The target is the adhesion protein FadA from Myroides.

Target sequence: MKKTFLIAGMMLLGSTAMQAQEVQKEESTTILPEVPVAEIVESVVEEAPTMSTEELKAFEQEQKQIERERKAELKKQKEIAKTQKKIQKATEKLNKTKAKYNKENDTFNRDMALGKIAPVQELKIKTKLHKYQTQIANLEFDIKAEEYKYETLTK

Starting minibinder sequence: MSEREKAIETLKEMLQQMYTLADNLVIQKFRNYSSSKAVKGLTKAMDATSDLQDIILDEIKRLS

In silico complex, binder last:
């Protein structure tokens, strides 16, 4: 009986980490100065830059690096969305389980006060209530684990 | 106290020990959250503890 006090210390659901504001990337429009066509000096630029083999290699390696970074960012965003969905589902189940516990506990207390519960049935109901408390603690653990994952993905 | 009543009291004490064990297993899950293997094993132990609670309750009912 002395140890049930620790279970009653349920973790607060104080996660307000709504960090997934989509950064809608408005790439800044390049401000181009207005150049009157009539004032453009007609110059023929025939010197197409020729890139050395080493310059072409460096360009291709940079393009591959950009693609790898883009793919990694996309994968990260998918993992963020998955984590948020798991948190939402676990929170819904947590709230439902808390409601079941509260209803069963209130009914139990009323029926005990009215003398309607035999001793063996009392033990059975107390065990069921403790199982709800354990389930609630497990759901709080699951939410914390997903919240930690979300923080790791978004730091 | 009769032997039957003594057995029932012992089973009630065991039931309370199972409550304490379940509580401690949850605490250990929080302490070992970074080990997927530890979390999985602790979850299995919690399920077994829940089953033992039911078995103990059934025996108390049979003796009552």
């Amino acid at each position: 009986m002395k140890k049930t006090f620790l279970i009653a210390g349920m973790m607060l659901l104080g996660s307000t980490a709504m960090q997934a504001q989509e950064v809608q990337k408005e790439e800044s429009t390049t401000i181009l100065p207005e150049v009157p066509v009539a004032e453009i000096v007609e110059s023929v630029v025939e010197e197409a830059p020729t890139m050395s083999t080493e310059e072409l290699k460096a360009f291709e390696q940079e393009q591959k690096q950009i693609e790898r970074e883009r793919k990694a960012e996309l994968k990260k965003q998918k993992e963020i969305a998955k984590t948020q969905k798991k948190i939402q589902k676990a929170t819904e189940k947590l709230n439902k389980t808390k409601a079941k516990y509260n209803k069963e506990n209130d009914t139990f207390n009323r029926d005990m006060a009215l003398g309607k519960i035999a001793p063996v049935q009392e033990l059975k109901i107390k065990t069921k209530l403790h199982k709800y408390q354990t389930q609630i603690a497990n759901l709080e653990f699951d939410i914390k684990a997903e919240e930690y994952k979300y923080e790791t993905l978004t730091k | 106290m009769s032997e039957r009543e003594k057995a029932i009291e012992t089973l009630k004490e065991m039931l309370q020990q199972m409550y304490t064990l379940a509580d401690n297993l949850v605490i250990q899950k929080f302490r070992n959250y970074s080990s997927s293997k530890a979390v999985k094993g602790l979850t299995k132990a919690m399920d077994a503890t829940s089953d033992l609670q039911d078995i103990i309750l059934d025996e108390i009912k049979r003796l009552s």

Every structure and every effect on binding described here comes from computational prediction, not from measurement.

Problem: Would mutating the binder from A to H at position 22 disrupt binding to the target?

Solution: Yes, binding is predicted to suffer badly. A22, in the binder's first helix, only grazes target H130 and T134, and with histidine there the binder cannot be placed reliably. The ring probably needs more room than this spot offers.

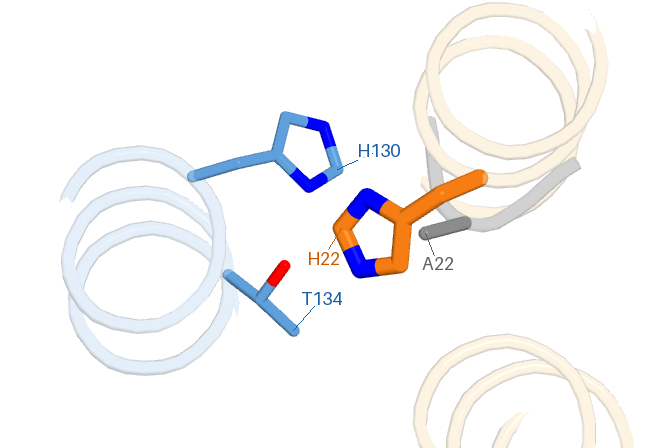
A to H at position 22 near target H130 and T134, with the old side chain gray, the new one orange and target residues blue. Dashes in these pictures mark polar contacts in a single prediction; the text follows the consensus of the predictions, so the two can differ.

Problem: Compare the K to I mutant at position 61 with the best design so far, still the starting one. Which binds more tightly?

Solution: Neither; they are predicted to be about equal. K61, in the binder's second helix, rests against target V120, whereas isoleucine leans on target K124. Binder Q53 also loses its packing against target T127 and K131. The mutation is not kept.

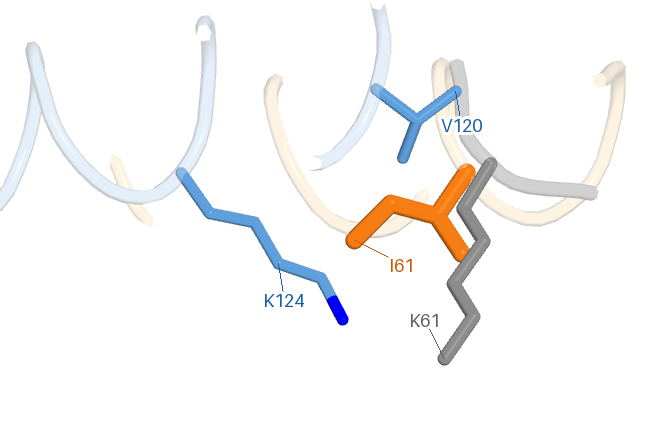
K to I at position 61, with target V120 and K124.

Problem: True or false: relative to the best design so far, K to V at position 61 would favor binding.

Solution: False; predicted binding hardly changes, and lysine stays. The short valine only brushes target V120 and K124, and binder Q53 slips off target T127. The lysine's packing on V120 appears to be worth little.

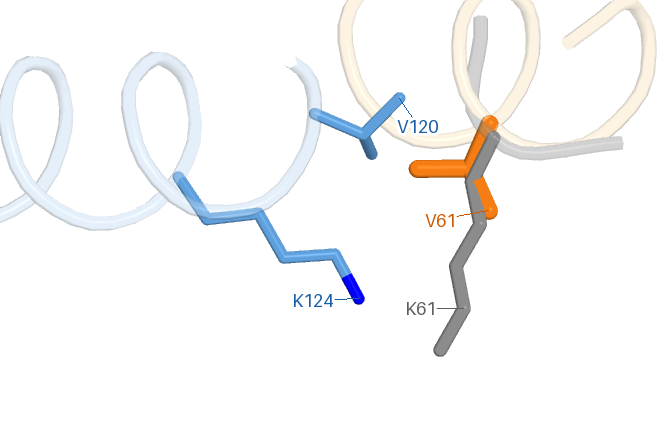
K to V at position 61, with target V120 and K124.

Problem: Would K to Y at position 12 disrupt binding?

Solution: Yes, modelled binding is far weaker. Both side chains reach from the first helix to target L123, and in the mutant binder L15 touches it too. These contacts do not explain the loss.

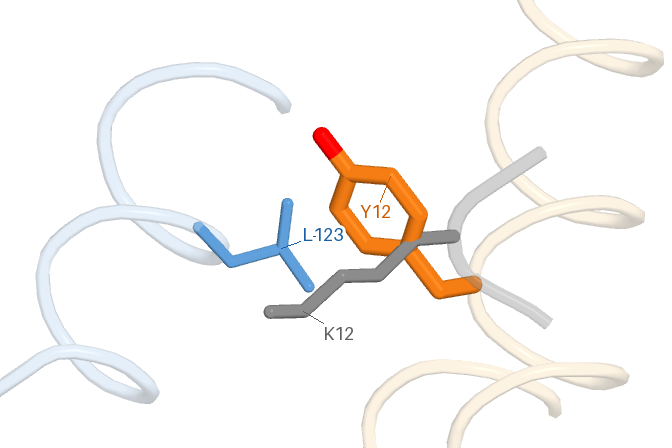
K to Y at position 12, beside target L123.

Problem: Which binds more tightly, the best design so far or a mutant combining K to V at position 12 with K to Y at position 29?

Solution: The best design so far, by a wide predicted margin. Binder K12 lies against target L123, while K29, farther along the first helix, hydrogen bonds to target N138 and rests on F141. With both flexible lysines replaced, no dependable binding arrangement emerges. The blame cannot be assigned to either mutation alone.

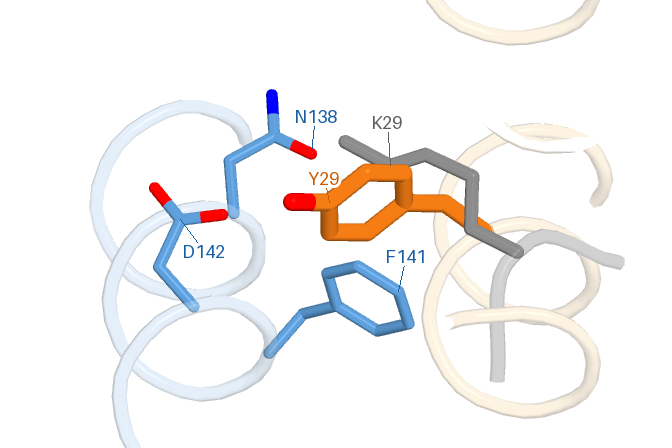
K to Y at position 29, with the mutant laid onto the earlier design's pose near target N138, F141 and D142.

Problem: True or false: K to I at position 29, on its own, would favor binding.

Solution: False; it is predicted to disfavor binding strongly, and the binder's placement becomes uncertain. Isoleucine's side chain cannot reproduce the lysine's hydrogen bond to target N138, and its short, branched shape may be a poor substitute for a long, flexible chain beside target F141.

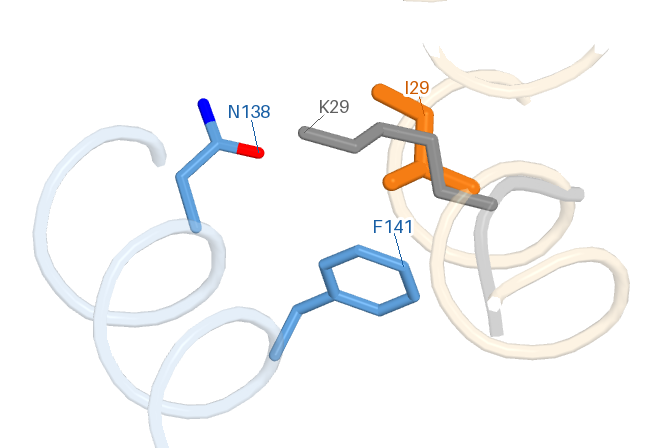
K to I at position 29, with the mutant laid onto the earlier design's pose near target N138 and F141.

Problem: Would Q to W at position 53 disrupt binding?

Solution: Yes, severe disruption is predicted. Q53, in the binder's second helix, nestles against target T127 and K131. The tryptophan mutant finds no convincing position on the target, perhaps because its double ring is too bulky to fit between the helices.

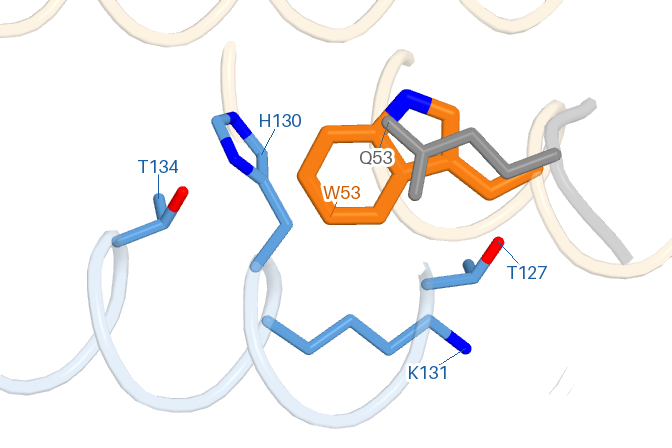
Q to W at position 53, with target T127, H130, K131 and T134.

Problem: Compare the K to E mutant at position 61 with the best design so far. Which binds more tightly?

Solution: The mutant is predicted to, and it becomes the best design so far. Glutamate keeps the contact with target V120 and adds a salt bridge to target K124. Since isoleucine and valine made little difference here, the benefit likely comes from supplying a negative charge, beyond simply removing a positive one.

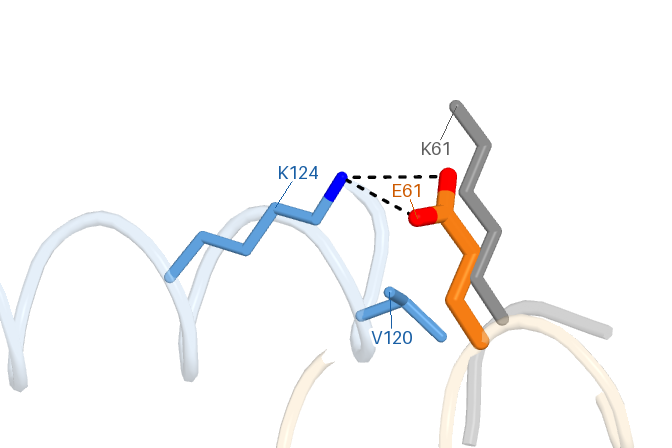
K to E at position 61, with target V120 and K124.

Problem: True or false: adding F to Q at position 30 and S to Y at position 50 would favor binding.

Solution: True, according to the prediction, and both are carried forward. In the first helix, Q30 keeps the phenylalanine's contact with target F141 but not with K144. In the second, S50 hydrogen bonds to target K131, whereas the larger Y50 lies against that lysine and hydrogen bonds to target T134. Binder V26 shifts from target A137 to T134, and binder K29 loses its hydrogen bond to target N138 and its packing on F141. The tyrosine may fill the interface better, but neither mutation is tested alone.

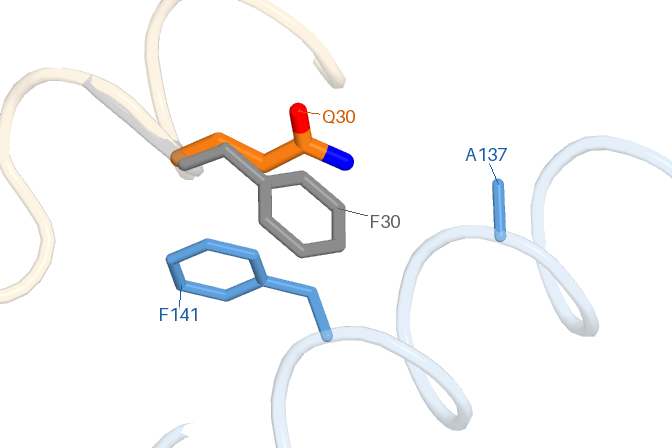
F to Q at position 30, with the old binder laid onto the new pose near target A137 and F141.

Problem: Would K to M at position 29, together with S to A at position 64, disrupt binding?

Solution: No, computed binding looks undisturbed, and neither mutation is kept. Binder K29 now only skims target N138, so it may have little to lose, and the similarly long, flexible methionine settles against N138. At the binder's tail, serine and alanine alike scarcely reach target V120.

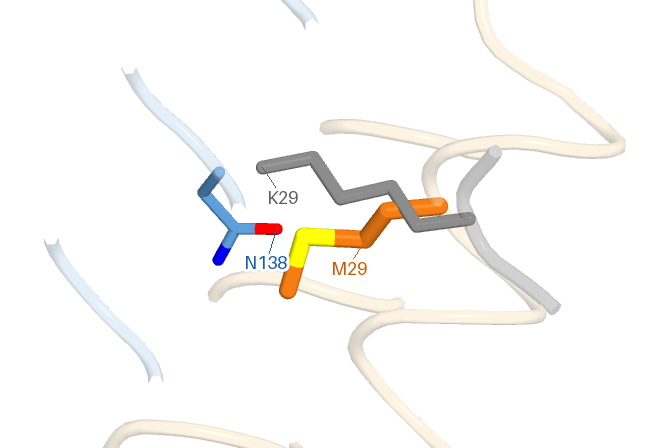
K to M at position 29, beside target N138.

Problem: Which binds more tightly, the L to F mutant at position 57 or the best design so far?

Solution: The best design so far is predicted to bind much more tightly. L57, in the binder's second helix, sits among target L123, K124 and T127. With phenylalanine the complex has no trustworthy arrangement, suggesting that a broad, flat ring does not fit where leucine does.

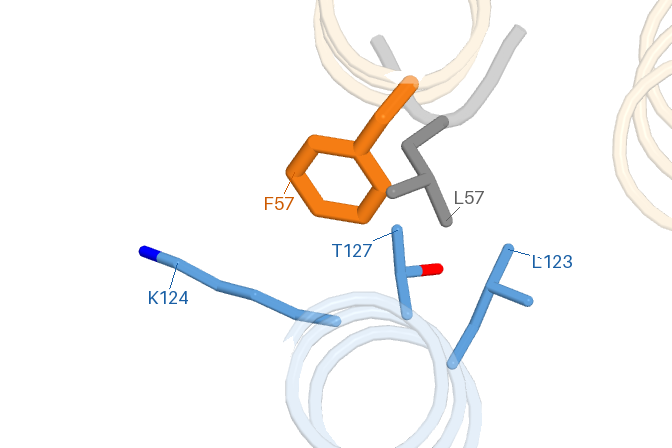
L to F at position 57, with target L123, K124 and T127.

Problem: True or false: S to N at position 36 would favor binding.

Solution: False; binding is expected to stay about the same, and serine remains. Neither side chain makes a lasting target contact from this part of the second helix, which probably explains why exchanging small polar residues matters so little.

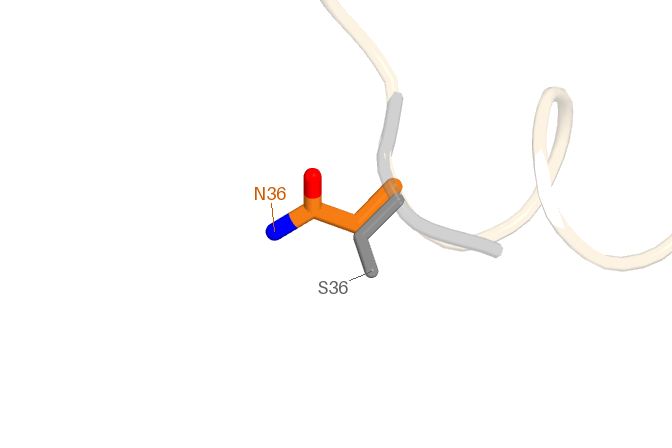
S to N at position 36, with no target residue close enough to be drawn.

Problem: Would D to L at position 23, combined with E to D at position 61, disrupt binding?

Solution: Yes, predicted binding falls sharply. D23, in the binder's first helix, hydrogen bonds to target H130, while leucine makes no stable contact. Binder D61 still touches target V120 and keeps the salt bridge to K124. Elsewhere, binder V26 and Y50 lose their contacts with target T134, though binder K29 regains its hydrogen bond to target N138. Losing the polar link to H130 is a plausible cause, but the two mutations are not separated.

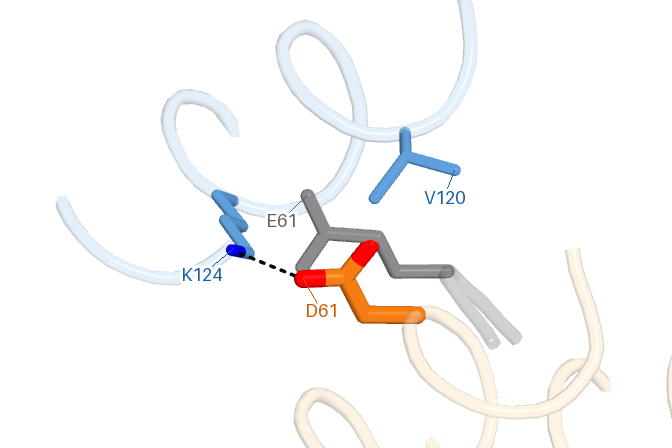
E to D at position 61, with target V120 and K124.

Problem: Compare the L to V mutant at position 57 with the best design so far. Which binds more tightly?

Solution: The best design so far does, and the predicted gap is large. Valine still meets target K124 and T127 but falls short of L123. Binder L15 replaces K12 against that target leucine, and binder Y19 loses its hydrogen bond to the backbone of target T127. With phenylalanine also faring poorly, this site seems to require leucine's size and shape as well as its hydrophobicity.

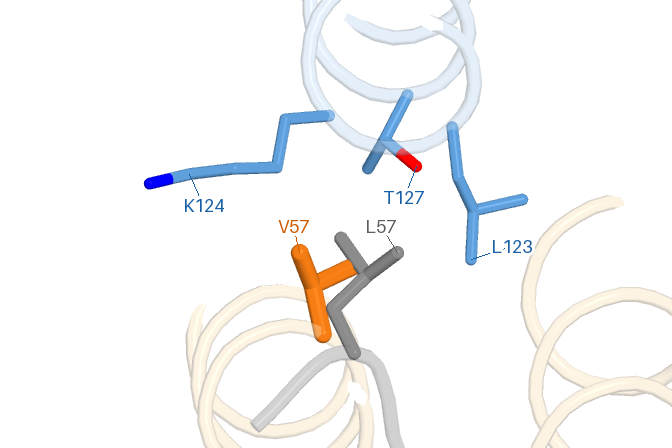
L to V at position 57, with target L123, K124 and T127.

Problem: True or false: relative to the best design so far, K to R at position 29 would favor binding.

Solution: True; predicted binding improves, and the mutation is carried forward. Where lysine only skims target N138, arginine lies against it and forms a salt bridge with target D142. Binder Y33 also gains contact with D142, and binder Y50 with target Q135. Arginine's longer reach and broad charged tip probably let it engage an acid that lysine misses.

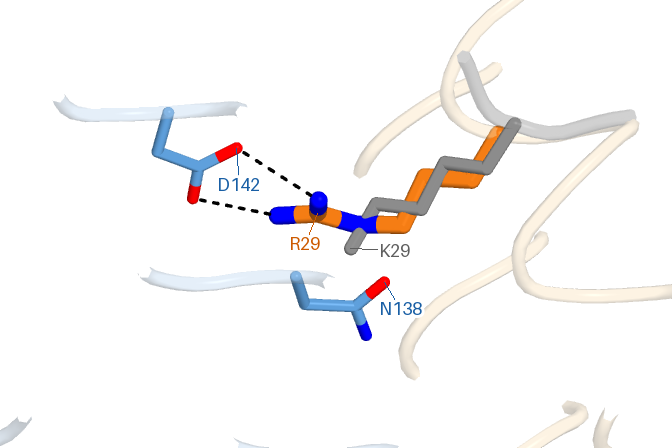
K to R at position 29, with target N138 and D142.

Problem: Would R to G at position 29 disrupt binding?

Solution: Yes, a large loss is predicted. Glycine gives up the packing on target N138 and the salt bridge to D142, and only grazes F141. Binder Y33 also comes away from F141 and D142. New contacts from binder L15 to target L123 and binder M46 to target T134 evidently do not compensate. Glycine may also loosen the helix.

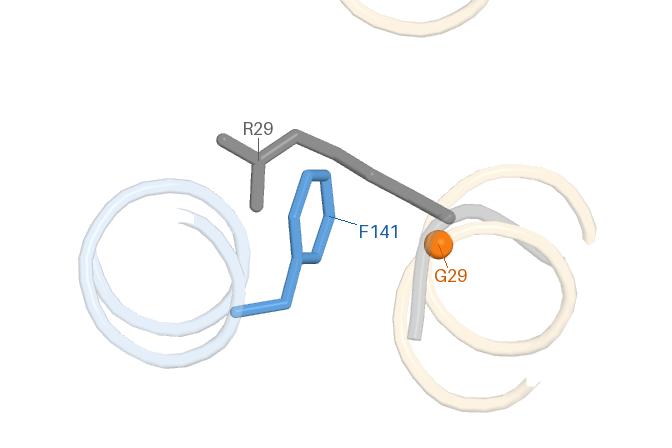
R to G at position 29, with the old binder laid onto the new pose near target F141.

Problem: Which binds more tightly, the Q to N mutant at position 53 or the best design so far?

Solution: Neither; they look equivalent in the prediction, so glutamine stays. The shorter amide still touches target T127. Binder I60 leaves target L123 as binder L15 meets it, and binder M46 gains contact with target T134. This position seems to tolerate a smaller polar residue much better than bulky tryptophan.

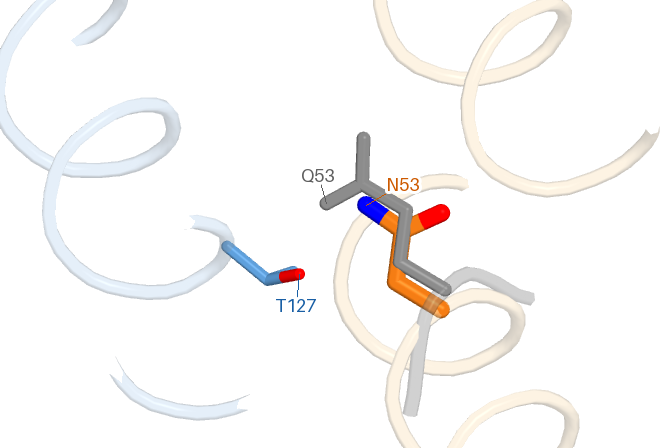
Q to N at position 53, beside target T127.

Problem: True or false: Y to F at position 33 would favor binding.

Solution: False; modelled binding is essentially unaffected, and tyrosine is retained. From the binder's loop, either ring covers target F141, D142 and A145. Phenylalanine lacks the hydroxyl that hydrogen bonds to target E146, so that bond appears to add little.

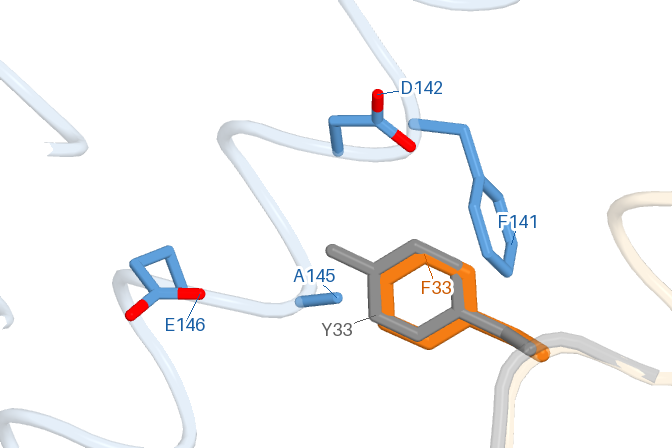
Y to F at position 33, with target F141, D142, A145 and E146.

The best design overall carries K to R at position 29, F to Q at position 30, S to Y at position 50 and K to E at position 61. It is predicted to bind far better than the starting design, through a confidently modelled interface.

Final sequence: MSEREKAIETLKEMLQQMYTLADNLVIQRQRNYSSSKAVKGLTKAMDATYDLQDIILDEIERLS

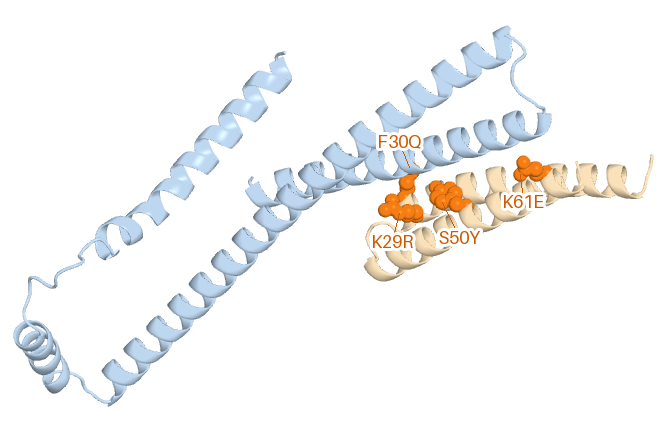
The whole final complex, with the target pale blue, the binder pale orange and the side chains that differ from the start as orange spheres.

Against this helical stretch of FadA, the predictions favor complementary charges toward both ends of the interface: glutamate at binder position 61 for target K124, and arginine at position 29 for target D142. Between them, they favor leucine at 57 against target L123, K124 and T127, a small residue at 22 and a modest amide at 53. Tyrosine at 50 and glutamine at 30 are favored as a pair. The preferred design also keeps binder K12 on target L123, and hydrogen bonds from binder Y19 and D23 to target T127 and H130, though those bonds are not tested in isolation. At 33, either tyrosine or phenylalanine serves.

The predictions disfavor the rings tried at binder positions 12, 22, 53 and 57, valine at 57, isoleucine or glycine at 29, and the combinations of valine at 12 with tyrosine at 29 and of leucine at 23 with aspartate at 61.